Q: How can an antibody grip a site where greasy helix and strand surfaces lie among charged side chains? The target is a DUF4864 domain-containing protein from Rhodobacterales.

Target sequence: MRLIPALLLTLTLALPRPVWAEPEAVKQVIRDQIAAFQVDDFTTAFGYATDKIQGLFGTPQNFGQMVQRGYPMVWRPTALTFLSTKDHPGGVVQSIEVQDRKGRRYVLDYLVLDTDAGWRIDGVFLRPPSDVGV

Starting Fv: VH: QVQLVQSGAEVKKPGASVKVSCKAFGYDFSSYHIHWVRQAPGQGLEWVGWIYPFNGETNYAQKFQGRVTMTRDTSISTAYMELSRLRSDDTAVYYCAREEYFTQSLDIWGQGTMVTVSS VL: DIQMTQSPSSVSASVGDRVTIACRASESFESTLNWYQQRPGKAPQLLIYAYSYLQSGVPSRFSGSGSGTDFTLTINSLQPEDFATYYCQQSLILRLTFGGGTKLEIK

Co-folded model of the target and the binder:
Amino acid sequence: MRLIPALLLTLTLALPRPVWAEPEAVKQVIRDQIAAFQVDDFTTAFGYATDKIQGLFGTPQNFGQMVQRGYPMVWRPTALTFLSTKDHPGGVVQSIEVQDRKGRRYVLDYLVLDTDAGWRIDGVFLRPPSDVGV
Amino acid sequence: QVQLVQSGAEVKKPGASVKVSCKAFGYDFSSYHIHWVRQAPGQGLEWVGWIYPFNGETNYAQKFQGRVTMTRDTSISTAYMELSRLRSDDTAVYYCAREEYFTQSLDIWGQGTMVTVSS
Amino acid sequence: DIQMTQSPSSVSASVGDRVTIACRASESFESTLNWYQQRPGKAPQLLIYAYSYLQSGVPSRFSGSGSGTDFTLTINSLQPEDFATYYCQQSLILRLTFGGGTKLEIK
């Protein structure tokens, strides 16, 4: 007579993320977009932008071309460091530092909005060098 | 709809100060940099500086360091530019303009504020 | 700061002409290039953003092109409303720089 094995209740819950987990979701969007740029997957990178940004360029190819010309430090960074995360109406501002192939460092502020489709990048601002003239 | 509306014309004497306002309508004021650009009569465009309304951070053209102060009041969606120790060559139209971060373009401009500096 | 050199400083042309305005940056590959139109007595208006993209409401007779440090604005088949001053603009990291302007006048 076989013993009935004890039923192990494995409850796989999709737990709501704590407030501190929201900064990790924002960082992941930025990571994933930059990873897509590293392999020239502009369709995927375009999908992380808001409807406003998508409307400016119309196609993933146009968006990718603009990034290659205007933001090469996030197209092909050799290093990525997350800095401060600050509240913003409708989302957050995530500061990052990137390094290019020549070893130059850049600090950028990413405006990331909490949209119905998830977190999406709505702006990028290249910050002044904090130590220029020091 | 989306627009920047500036304060009216100013006439000042040399050595005085002027404060120009720029009120934003139809968009999230905190989300966009505001630039100030001036144009002397018959001349080209000259960048004065920017303010980031989200945190109040500013960056000024070297020519204006020590004479210009940019501030904002987010409760009324208004940016300000104050220029002190005015000279006759500060006579210009002063524009505020919104920067689209991704393109680094000035996509919305105020109507301009004429500042005349005369004895 | 980056220097932006526009040429010519002025140009006379007739309605229906094709006009090309040049803009040269002293250095760049890590910034965008934008074009503005300023009609007499008016504020500048964004015409072209990010090298070649037309701002909403801008007619297709306007086009932007170029790469590296050399950029052009082309107006095909000039219209009476196109007689204005045109400025290029670049942003390097922190600061905006405008070209000196090109005044387009009726011949």

A: It has to bury nonpolar surface without stranding charges. Every verdict on binding here comes from a computed assessment of a modelled structure, with nothing measured. Numbering is sequential along each chain, residues not marked heavy or light are the target's, and the parent is the best design so far.

Q: Heavy E57 grazes R127 and P128, and light F29 has no steady contact. Does the mutant with heavy E57->Y and light F29->L gain or lose affinity?

A: It loses predicted affinity, so the parent stays. No reliable pose emerges to explain why.

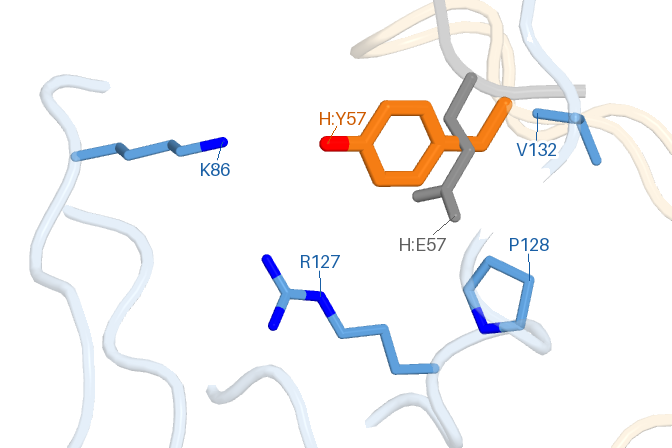
Heavy E57->Y near R127 and P128, with the old side chain gray, the new one orange and target residues blue. Only one of the repeated predictions is pictured each time, with dashes for its possible hydrogen bonds; only those that persist from model to model count as bonds in the text.

Q: Heavy W50 rests on F125 and P128, heavy E100 pairs with K52, and light I93 touches L126 and P129. Would heavy W50->L, heavy E100->Q and light I93->V disrupt binding?

A: Yes, predicted binding suffers, and the parent stands. The pose is uncertain, but smaller side chains and a lost charge could each contribute.

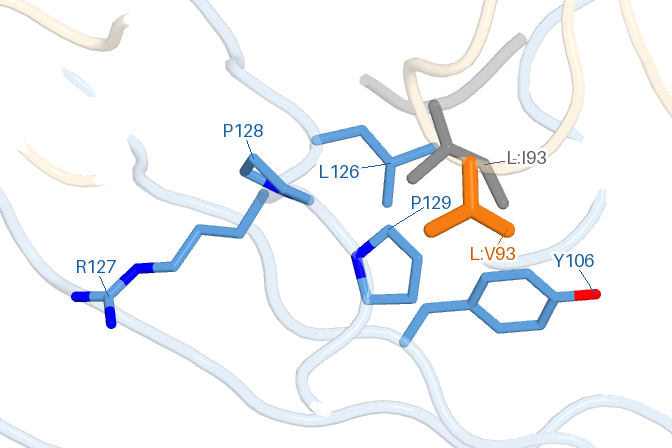
Light I93->V near L126 and P129.

Q: Light T32 lies against M66. Does light T32->I bind more tightly than the parent?

A: Yes, far more tightly in the prediction, and it becomes the parent. Isoleucine reaches M66, G70 and Y71, suggesting that this patch favors a larger nonpolar group over a hydroxyl. Elsewhere, heavy E57 gains a salt bridge to R127, and heavy Q104 a hydrogen bond to Y71.

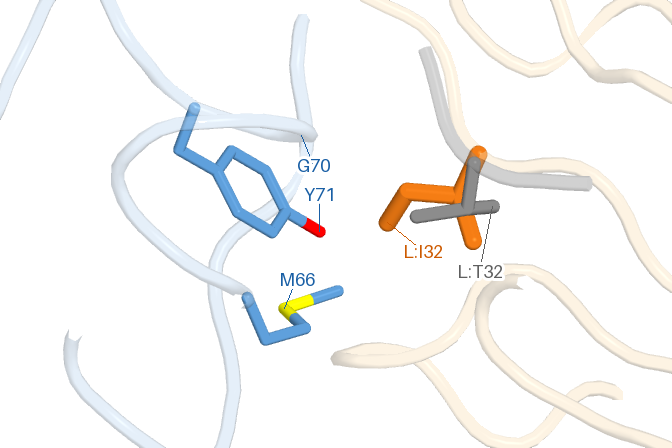
Light T32->I beside M66, G70 and Y71.

Q: Heavy F54 covers D87, H88 and P89, while light Y51 leans on R69. Any penalty from heavy F54->Q with light Y51->R?

A: Yes, a large predicted penalty, so neither is kept. Without a dependable pose, lost ring packing and repulsion from R69 are only possibilities.

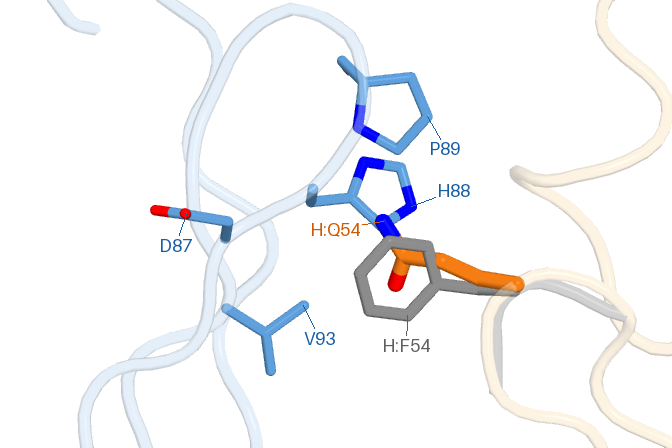
Heavy F54->Q, laid onto the parent's pose, near D87, H88 and P89.

Q: Heavy E100 touches L56 besides pairing with K52, and light Y51 meets R69. What do heavy E100->Y and light Y51->F do to affinity?

A: Predicted affinity falls sharply, and the parent stays. The geometry is unresolved, though tyrosine cannot preserve the salt bridge, which may matter.

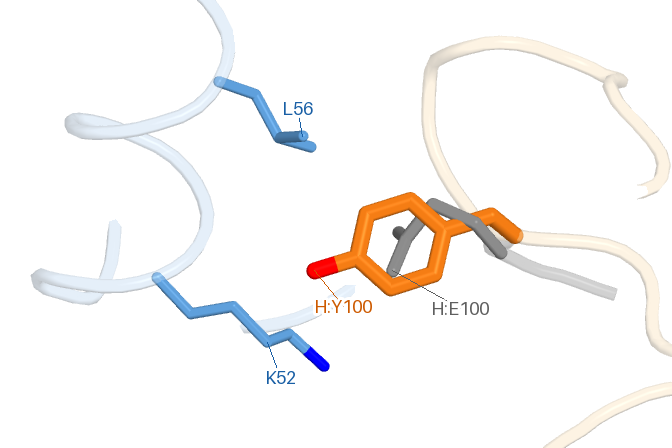
Heavy E100->Y beside K52 and L56.

Q: Heavy D28 brushes P89, heavy F54 spans D87 to P89, and light I32 contacts M66, G70 and Y71. Is affinity gained or lost with heavy D28->S, heavy F54->N and light I32->D?

A: Much is lost in the prediction, and all three are dropped. No trustworthy pose results, but aspartate against a nonpolar patch is plausibly costly.

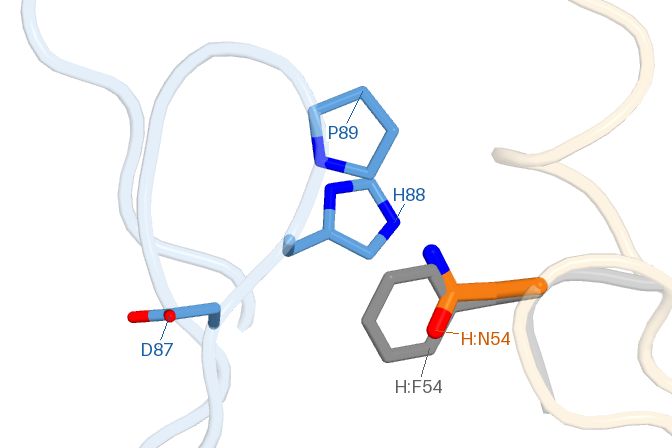
Heavy F54->N, laid onto the parent's pose, near D87, H88 and P89.

Q: On the light chain, Y51 touches the target's R69, Y53 its F57 and N62, and I93 its L126. Would light Y51->F, Y53->F and I93->T disrupt binding?

A: No, modelled binding improves, making this the parent. Light F51 adds G70, light F53 adds M66, and light T93 shifts to R127 and P128. Shedding hydroxyls may help the rings settle, though no replacement can take sole credit.

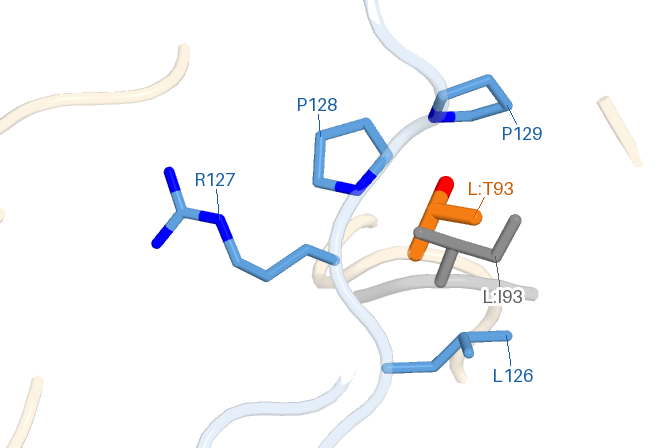
Light I93->T near L126, R127 and P128.

Q: Heavy Y101 lies on L111, G123 and F125, and light I32 now rests on Y71. Does heavy Y101->F with light I32->A bind more tightly?

A: No, predicted binding is far weaker, so the parent holds. Heavy F101 keeps those contacts and adds V124, whereas light A32 only skims M66. That points toward the lost isoleucine bulk, without isolating it.

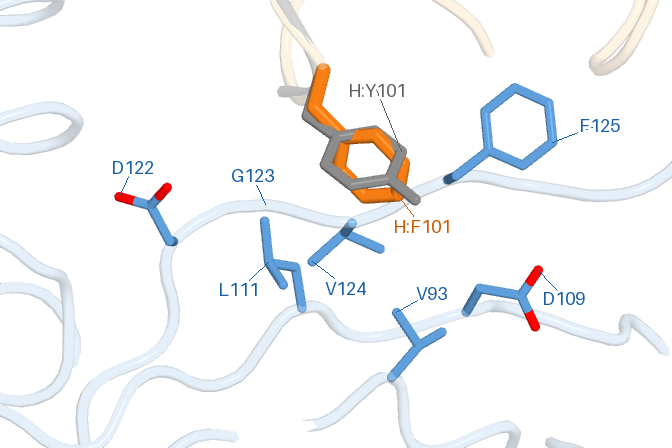
Heavy Y101->F among L111, G123, V124 and F125.

Q: Light A50 touches F57, light F51 meets R69 and G70, and light F53 spans F57, N62 and M66. Any penalty from light A50->M, F51->Y and F53->Y?

A: Yes, a steep computed penalty, and none carries forward. Light M50 adds M66 and Y71, and light Y53 hydrogen-bonds to the target backbone, but light Y51 loses G70. The extra bulk may unsettle the fit.

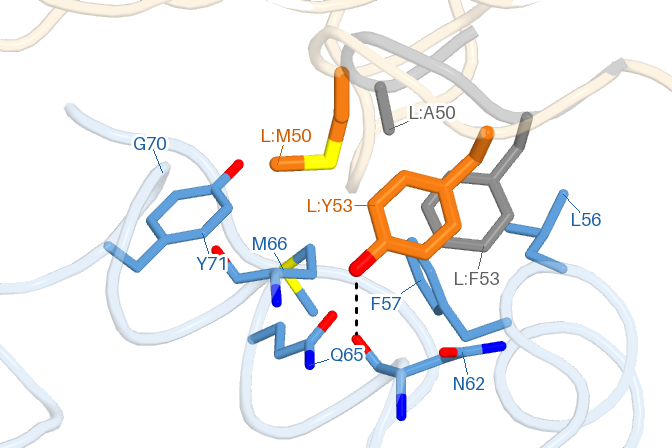
Light F53->Y and A50->M near F57, N62, M66 and Y71.

Q: Heavy F54 still covers D87 to P89. Light E30 touches P72 and M73 and forms a salt bridge with R104. How do heavy F54->Y and light E30->I affect affinity?

A: Predicted affinity increases, and both enter the parent. Heavy Y54 keeps the same neighbors, while light I30 retains P72 and M73 and trades R104 for Y106. Nonpolar packing may repay the lost charge pair, though the tyrosine could also contribute.

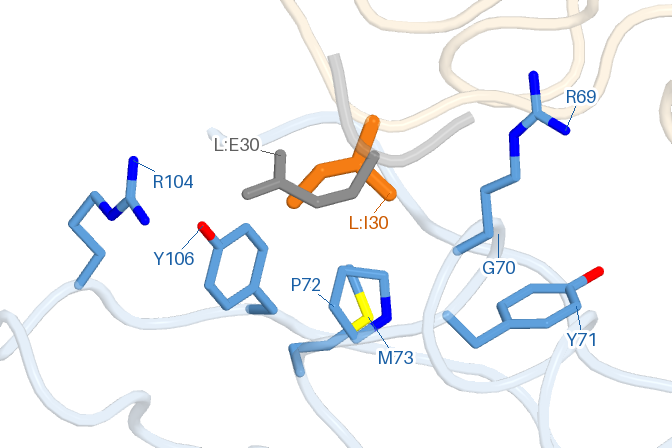
Light E30->I near P72, M73, R104 and Y106.

Q: Heavy F102 nestles among I53, F57, F63, M66, Y71, G123 and V124. Does heavy F102->Q gain or lose affinity?

A: Neither, to judge by the prediction, and the parent is retained. Glutamine packs less widely but adds hydrogen bonds to Y71 and the V124 backbone, which may compensate.

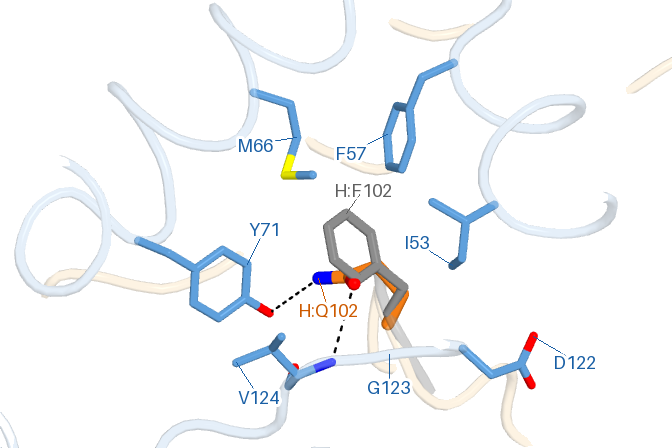
Heavy F102->Q among I53, F57, Y71 and V124.

Q: Heavy S30 grazes P89, heavy E99 grazes F125, and heavy Y101 contacts H88, L111, G123 and F125. Would heavy S30->I, E99->L and Y101->M disrupt binding?

A: No, they enhance predicted binding, and this mutant becomes the parent. Heavy I30 sits against P89, heavy L99 still hardly reaches F125, and heavy M101 keeps L111 and F125. Better packing or removal of a charge might help, but their shares cannot be separated.

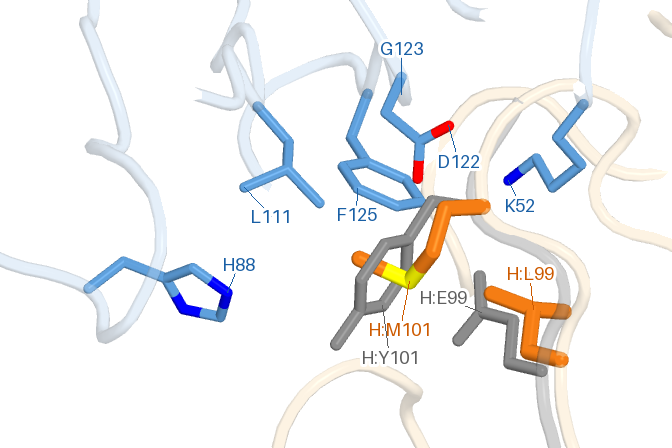
Heavy Y101->M and E99->L near H88, L111 and F125.

Q: Heavy M101 meets L111 and F125, and heavy T103 skims L56 and F57. Light Y49, in the framework, touches L56 and hydrogen-bonds to its backbone. Is binding tighter with heavy M101->L, heavy T103->M and light Y49->I?

A: No, it is expected to be far weaker, so the parent stays. Heavy L101 adds G123 and heavy M103 presses on F57 and M66, but light I49 lacks the hydrogen bond and heavy F102 loses its packing against Y71. The missing bond or crowding could be responsible.

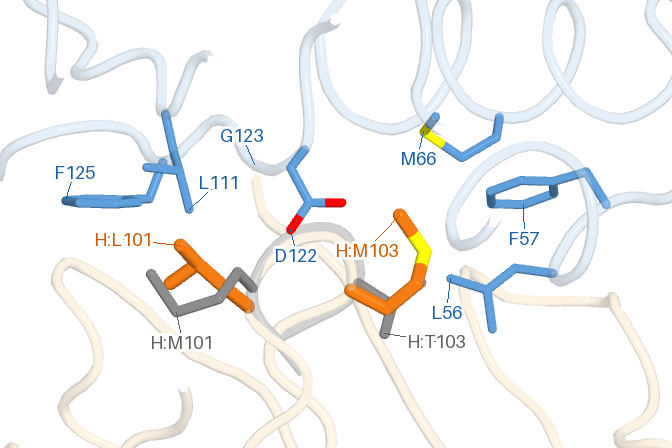
Heavy M101->L and T103->M near F57, M66, L111 and F125.

Q: Light A50 sits against F57 and M66. What is the effect of light A50->W?

A: Computed affinity drops greatly, and alanine stays. Tryptophan adds Y71 and a hydrogen bond to the M66 backbone, yet heavy M101 loses L111, heavy F102 loses F63 and light F51 loses G70. The big ring probably displaces its neighbors, consistent with the mutant carrying methionine here.

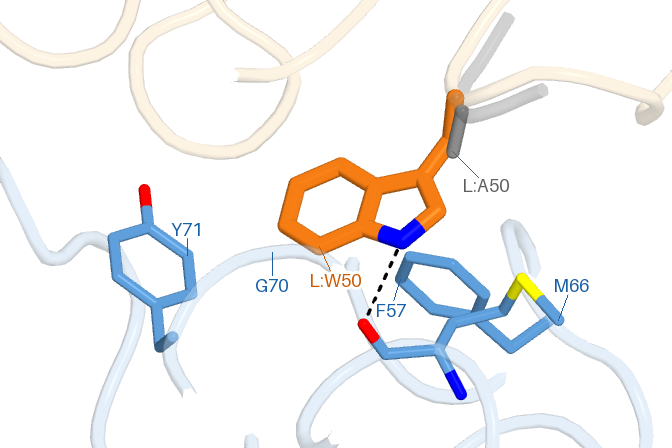
Light A50->W beside F57, M66 and Y71.

Q: Which design ranks highest overall?

A: The one combining heavy S30->I, F54->Y, E99->L and Y101->M with light E30->I, T32->I, Y51->F, Y53->F and I93->T. It is predicted to bind far better than the start, with a confidently modelled interface.

Its sequence: VH: QVQLVQSGAEVKKPGASVKVSCKAFGYDFISYHIHWVRQAPGQGLEWVGWIYPYNGETNYAQKFQGRVTMTRDTSISTAYMELSRLRSDDTAVYYCARLEMFTQSLDIWGQGTMVTVSS VL: DIQMTQSPSSVSASVGDRVTIACRASESFISILNWYQQRPGKAPQLLIYAFSFLQSGVPSRFSGSGSGTDFTLTINSLQPEDFATYYCQQSLTLRLTFGGGTKLEIK

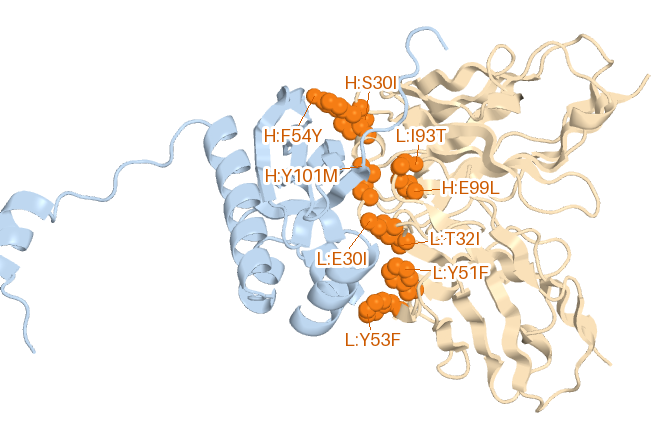
The whole final complex, target pale blue and binder pale orange, with side chains that differ from the start as orange spheres.

Q: What does this target want from a binder?

A: The predictions favor fitted nonpolar side chains across F57 and M66 to M73. Light I32 has the clearest support, while light I30, F51 and F53 succeed within combinations. Heavy 102 accepts phenylalanine or a hydrogen-bonding glutamine. Along the strands, the favored design puts an aromatic at heavy 54 and methionine at heavy 101.

On less direct evidence, the predictions favor keeping heavy E100 paired with K52 and light Y49 bonded to L56, and avoiding tiny or charged residues at light 32. They also disfavor bulk at light 50, where added local contacts come with losses elsewhere.